Student: The target is ribosome-binding factor A from Bacillota: MSIKQERLNQIIFKEVSEIIQFSLKDPNIGFVTITDVQVTNDYSYATIYVSFLGKQERNEAGIKALNHGKGFIRSELAKKLTIRKVPELLFKLDETLTKSRKIDAILQEIKKDDK

The starting design is a 94-residue minibinder: SNRRYRVTLVPLDDSTLALMIEMGNRVVAGRVRGISRAEYRRILARFGMTETSEISGDTLLRLLKRNARKALRNGDEDRAEMLAEVIAMVEAAQ

Modelled complex:
């Protein structure tokens, strides 16, 4: 992977994270974790790997919401980039991210402290 | 651990905050509803933060746990579960 390609991956990583957070108004997108960006060698496509926090069903709703908004996200990204070819975006679930089994324990501790 | 995290906390409107946490090779992003601008200013002051701050893992955990307790008191179990997952990620990284 070229130095130019790595720099573009990092720029897309940061800018897309900000666009999702600050510009996308879809209420169905909850808390999202963005873990990786992979741009093709010809810069035609950028795959953005994500996971959604909370219950398992949020993955389906979240990925659907991101893909519904990907045209808007790409348009906002194009305003921030100075390159001639802005890649098409594809959002995929990050299958390598292992969710913690400690959620119930953390919530029980928080409930005990709520006095 | 002495790990520090870049945290961005910015109002989007009179009742919604944008939260972004940079955790090494990951970014966690989400929106927290039901937070007035006055409460936002109190959060920044309480935790020694500006809109974008580098804070310790311990400070970040205190912030997250406080908000998770508030979500539970308000009956917002979905938000409490999401915040608990972020808490778990920070604890694992410590």
């Amino acid at each position: 992977m070229s130095i130019k390609q790595e720099r573009l991956n990092q720029i897309i990583f940061k800018e897309v994270s900000e666009i999702i957070q600050f510009s996308l108004k879809d209420p169905n997108i909850g808390f999202v974790t963005i873990t990786d960006v992979q741009v093709t060698n010809d810069y035609s496509y950028a795959t953005i790997y994500v996971s959604f926090l909370g219950k398992q069903e949020r993955n389906e709703a979240g990925i659907k919401a991101l893909n519904h908004g990907k045209g808007f996200i790409r348009s906002e990204l194009a305003k921030k980039l100075t390159i001639r070819k802005v890649p098409e975006l594809l959002f995929k679930l990050d299958e390598t991210l292992t969710k913690s089994r400690k959620i119930d324990a953390i919530l029980q501790e928080i409930k005990k402290d709520d006095k | 651990s002495n790990r520090r995290y870049r945290v961005t906390l910015v109002p989007l409107d009179d009742s919604t905050l944008a939260l972004m946490i940079e955790m090494g090779n990951r970014v966690v992003a989400g929106r927290v509803r039901g937070i007035s601008r006055a409460e936002y200013r109190r959060i920044l002051a309480r935790f020694g933060m500006t809109e974008t701050s580098e804070i310790s893992g311990d400070t970040l955990l205190r912030l997250l746990k406080r908000n998770a307790r508030k979500a539970l008191r308000n009956g917002d179990e979905d938000r409490a579960e999401m915040l608990a997952e972020v808490i778990a990620m920070v604890e694992a990284a410590q």

Where do they meet?

Tutor: The binder's third strand pairs with the target's backbone at Val32 and Ile34, while its second strand lies against Gln21 and Phe22. Its second and third helices cover the target's C-terminal helix, from Ile103 to Asp114, and reach Leu53 and Arg58. All structures and binding outcomes here are predictions from modelled interfaces, not measurements. Each mutant is compared with the reference, the best design so far.

Student: What does p.Ala29Leu do in the binder's third strand?

Tutor: It is expected to make a much stronger binder, and becomes the reference. Alanine touches the target's Gln21 and hydrogen-bonds through its backbone to Val32. Leucine keeps both and also nestles against Ser17, Ile20, Val32 and Ile34, probably filling a largely hydrophobic hollow that alanine leaves empty.

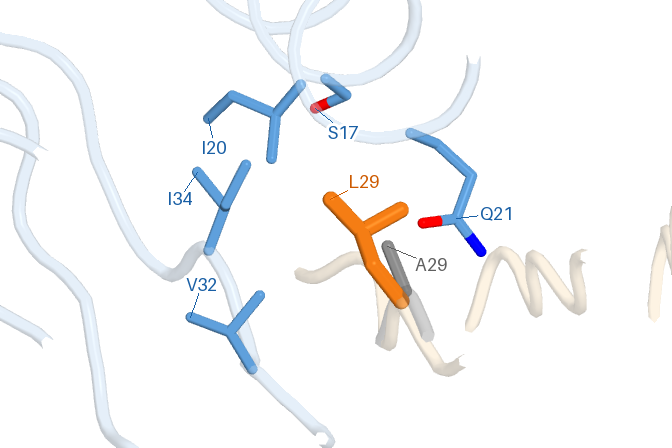
The p.Ala29Leu site with target Ser17, Ile20, Gln21, Val32 and Ile34, showing the old side chain in gray, the new in orange and target residues in blue. Dashes in these pictures mark polar contacts in a single prediction; the text counts only contacts that most of the models share.

Student: And p.Val27Thr + p.Leu29Asn + p.Arg69Lys?

Tutor: This mutant is expected to be a much weaker binder. Thr27 keeps valine's contacts, and Lys69 trades contact with the target's Asp114 for a salt bridge to Asp113. Polar Asn29 retains the strand pairing, but its side chain touches only Gln21. Emptying the hollow is the likeliest cause, though the mutations are not separated.

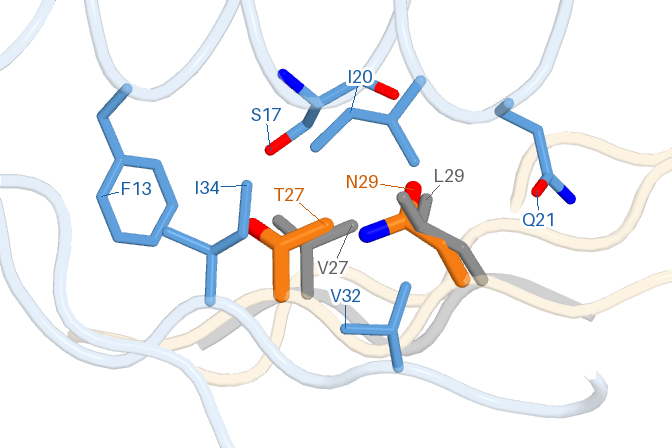
Mutations p.Leu29Asn and p.Val27Thr near target Phe13, Ile20, Val32 and Ile34.

Student: What about p.Ala18Arg + p.Leu29Phe + p.Met82Ser?

Tutor: A weaker binder is expected. Arg18 and Phe29 touch the same target residues as their predecessors. In the third helix, Ser82 gains a hydrogen bond to the target's Leu53 backbone but loses Arg58. That loss, or crowding by phenylalanine, could be responsible.

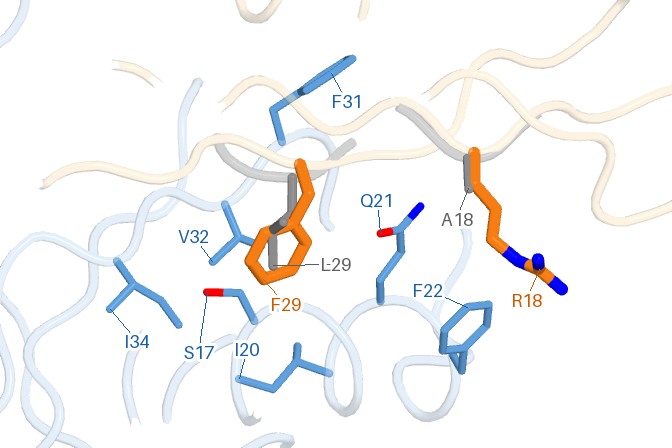
Mutations p.Leu29Phe and p.Ala18Arg near target Ile20, Gln21, Phe22 and Ile34.

Student: How does p.Met82Glu fare alone?

Tutor: It is expected to be a stronger binder and is carried forward. Like methionine, glutamate lies against the target's Phe31, Leu53 and Arg58, but it adds a salt bridge to Arg58 and a hydrogen bond to the Phe31 backbone. It seems to combine enough reach with a complementary charge.

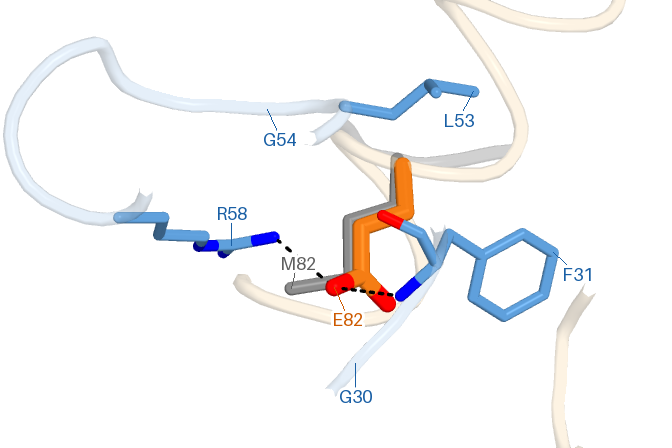
Mutation p.Met82Glu beside target Phe31, Leu53 and Arg58.

Student: What happens with p.Leu12Asp + p.Asn25Arg + p.Glu85Met?

Tutor: It is expected to be a far weaker binder, and no reliable complex emerges. In the reference, Leu12 touches the target's Phe22, loop residue Asn25 is peripheral, and Glu85 rests against Leu53 and Ile103 while hydrogen-bonding to the Gly54 backbone. Methionine's side chain cannot replace that bond, but any of these mutations might contribute.

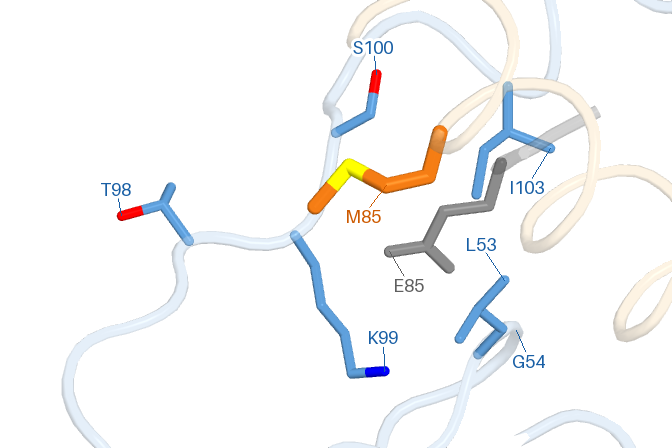
Mutation p.Glu85Met, laid onto the earlier design's pose, near target Leu53, Gly54 and Ile103.

Student: And p.Ala18Tyr + p.Ala84Leu + p.Glu91Gln?

Tutor: This combination is expected to be a weaker binder. Tyr18 gives up the target's Phe22 while gaining Leu24 and a hydrogen bond to the Ser17 backbone. Leu84 meets the same Ile103, Ile106 and Leu107 as alanine, and position 91 stays marginal. The larger side chains may fit poorly, though neither is tested alone.

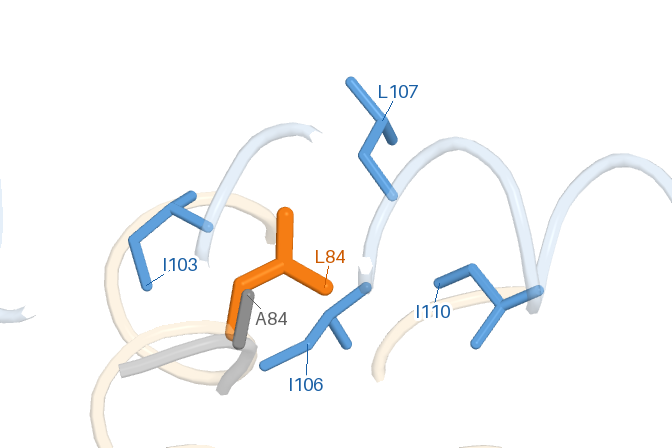
Mutation p.Ala84Leu facing target Ile103, Ile106 and Leu107.

Student: What of p.Leu12Asp + p.Arg33Gln + p.Glu91Arg?

Tutor: Here a stronger binder is expected, and all three mutations enter the reference. In the first strand, Asp12 exchanges contact with the target's Phe22 for a salt bridge to Lys25. Position 91, which only grazed Ile106, now pairs with Glu109, while Gln33 makes no lasting contact. The new charge pairs plausibly help, but their shares are unknown. Evidently Asp12 need not disrupt the complex.

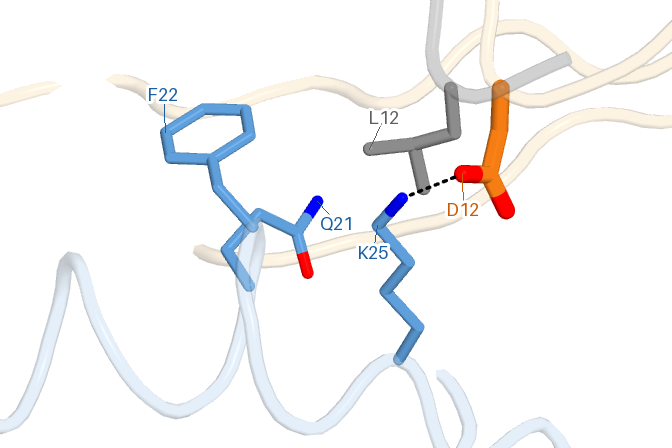
Mutation p.Leu12Asp near target Gln21, Phe22 and Lys25.

Student: Does p.Arg73Lys, in the second helix, matter?

Tutor: It is expected to be an equally strong binder, so the reference stays. Both residues form a salt bridge with the target's Asp114, suggesting that either positive side chain serves.

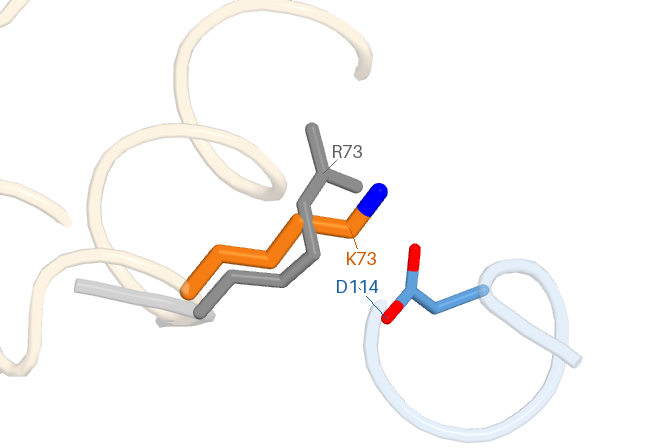
Mutation p.Arg73Lys opposite target Asp114.

Student: And p.Glu82Lys?

Tutor: That is expected to be a much weaker binder. Lysine still touches the target's Phe31 and Leu53, but the Arg58 salt bridge disappears. Placing a positive charge near that arginine probably adds repulsion.

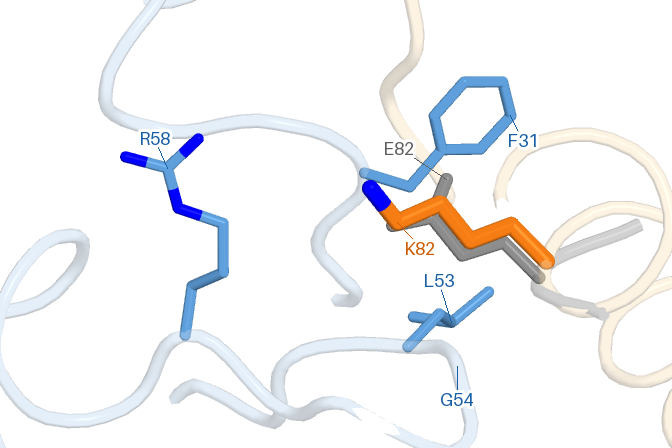
Mutation p.Glu82Lys near target Phe31, Leu53 and Arg58.

Student: What does p.Val27Ile change?

Tutor: Expected binding strength hardly moves, and valine stays. Isoleucine keeps the contact with the target's Phe13 and the backbone pairing with Ile34, and also reaches Lys14 and Ser17. Extra contacts alone do not guarantee a predicted gain.

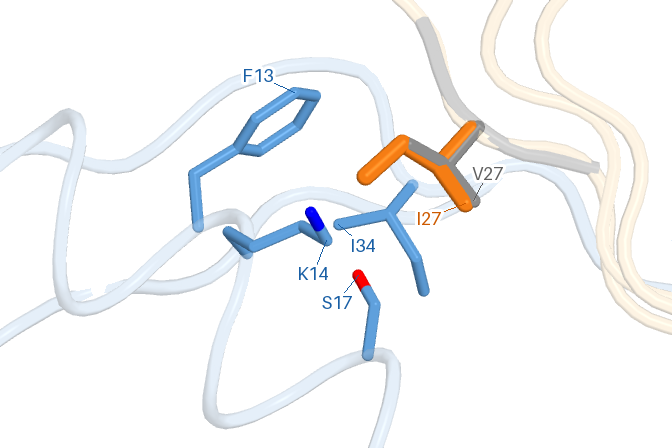
Mutation p.Val27Ile beside target Phe13, Lys14, Ser17 and Ile34.

Student: How about p.Glu82Tyr?

Tutor: A far weaker binder is expected, with no dependable placement on the target. Tyrosine cannot supply glutamate's salt bridge to the target's Arg58. Uncharged methionine does allow a complex, so the rigid ring may also be too bulky beside Phe31 and Leu53.

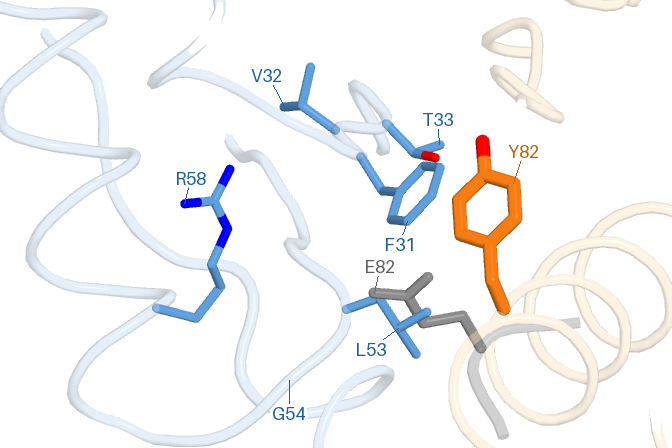
Mutation p.Glu82Tyr with target Phe31, Leu53 and Arg58.

Student: And p.Gly30Tyr, in the third strand?

Tutor: It too is expected to be a much weaker binder. The backbone hydrogen bond to the target's Gln21 survives, and tyrosine adds contact with Phe31, while the binder's Val86 loses its own. The ring may displace existing packing, or the backbone may need glycine's flexibility; the contacts do not settle it.

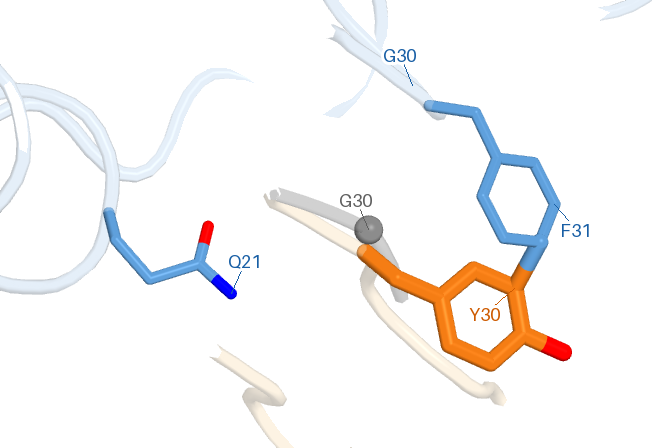
Mutation p.Gly30Tyr near target Gln21, Gly30 and Phe31.

Student: What follows from p.Arg69Leu?

Tutor: It is expected to be a comparable binder, leaving the reference unchanged. Leucine touches the target's Ile110 and Asp114 just as arginine does, so this helix position seems to provide packing more than charge.

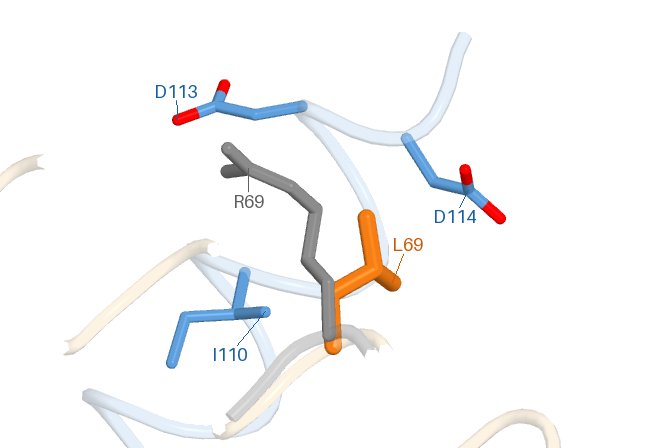
Mutation p.Arg69Leu near target Ile110, Asp113 and Asp114.

Student: And p.Ala80Leu + p.Ala88Val + p.Met89Glu, all in the third helix?

Tutor: The expectation is a much weaker binder, without a trustworthy bound structure. The original residues only brush the target: Ala80 at Leu107, Ala88 at Ser100, Ile103 and Ile106, and Met89 at Thr33. Such light contacts explain little. Added bulk or charge might disturb the helix or its fit.

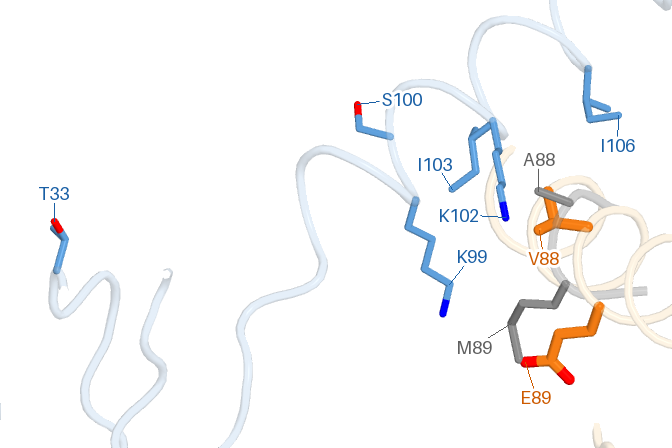
Mutations p.Ala88Val and p.Met89Glu near target Thr33, Ser100, Ile103 and Ile106.

Student: What does p.Leu19Ile do in the second strand?

Tutor: This mutant is expected to be neither a stronger nor a weaker binder, and leucine stays. Isoleucine loses contact with the target's Phe31 but keeps the backbone hydrogen bond to Gln21, so that side-chain contact appears dispensable.

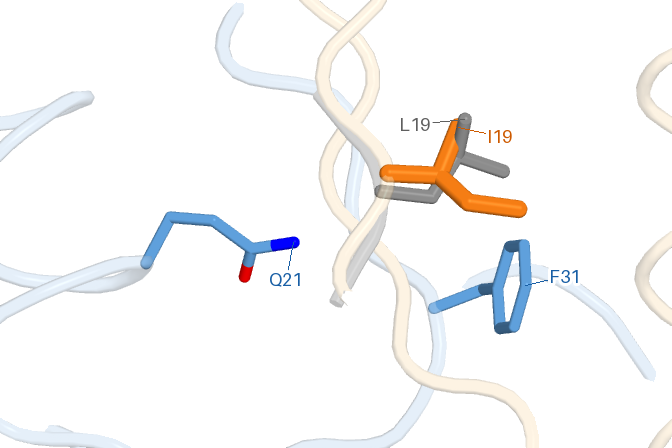
Mutation p.Leu19Ile near target Gln21 and Phe31.

Student: And p.Glu81Gln?

Tutor: A binder of about the same strength is expected, so it is not adopted. Both side chains merely skim the target's Lys55, Ile103 and Leu107. The salt bridge from the binder's Asp12 to Lys25 also vanishes, which cautions against giving that pair much weight.

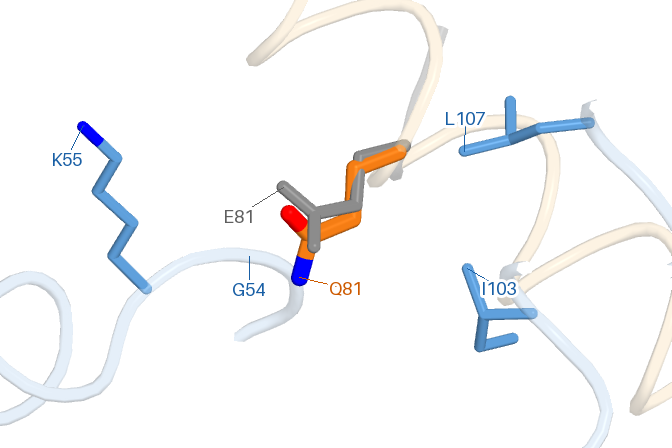
Mutation p.Glu81Gln near target Gly54, Lys55, Ile103 and Leu107.

Student: Which design comes out best overall?

Tutor: The one carrying p.Leu12Asp + p.Ala29Leu + p.Arg33Gln + p.Met82Glu + p.Glu91Arg. It has a confidently modelled interface and is expected to be a much stronger binder than the start. Its sequence is: SNRRYRVTLVPDDDSTLALMIEMGNRVVLGRVQGISRAEYRRILARFGMTETSEISGDTLLRLLKRNARKALRNGDEDRAEELAEVIAMVRAAQ

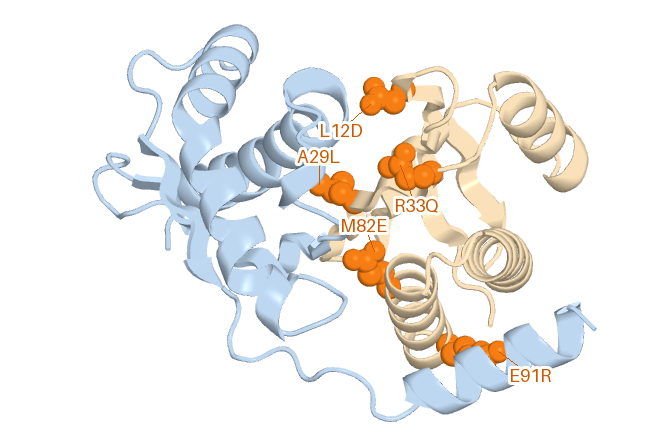
The whole final complex, with the target in pale blue, the binder in pale orange and side chains that differ from the start as orange spheres.

Student: So what does this target want from a binder?

Tutor: The predictions favor a strand whose backbone pairs with the target's Val32 and Ile34, with leucine at binder position 29 filling the hollow by Ile20, and glycine at 30. They also favor glutamate at 82, lying against the target's Phe31 and Leu53 and pairing with Arg58. These choices have the clearest support, from single mutations.

Along the target's C-terminal helix, the favored design keeps small Ala84 against Ile106 and Leu107, Glu85 between Ile103 and Leu53, and a positive residue at 73 facing Asp114. Asp12 and Arg91 offer charge pairs with the target's Lys25 and Glu109, though their benefit is seen only in combination. Binder positions 19, 27, 69 and 81 tolerate the substitutions tried singly.

The predictions argue against lysine or tyrosine at 82 and tyrosine at 30. Less certainly, since these come in combinations, they disfavor asparagine or phenylalanine at 29, replacing Glu85, and enlarging the alanines at 18, 80, 84 and 88.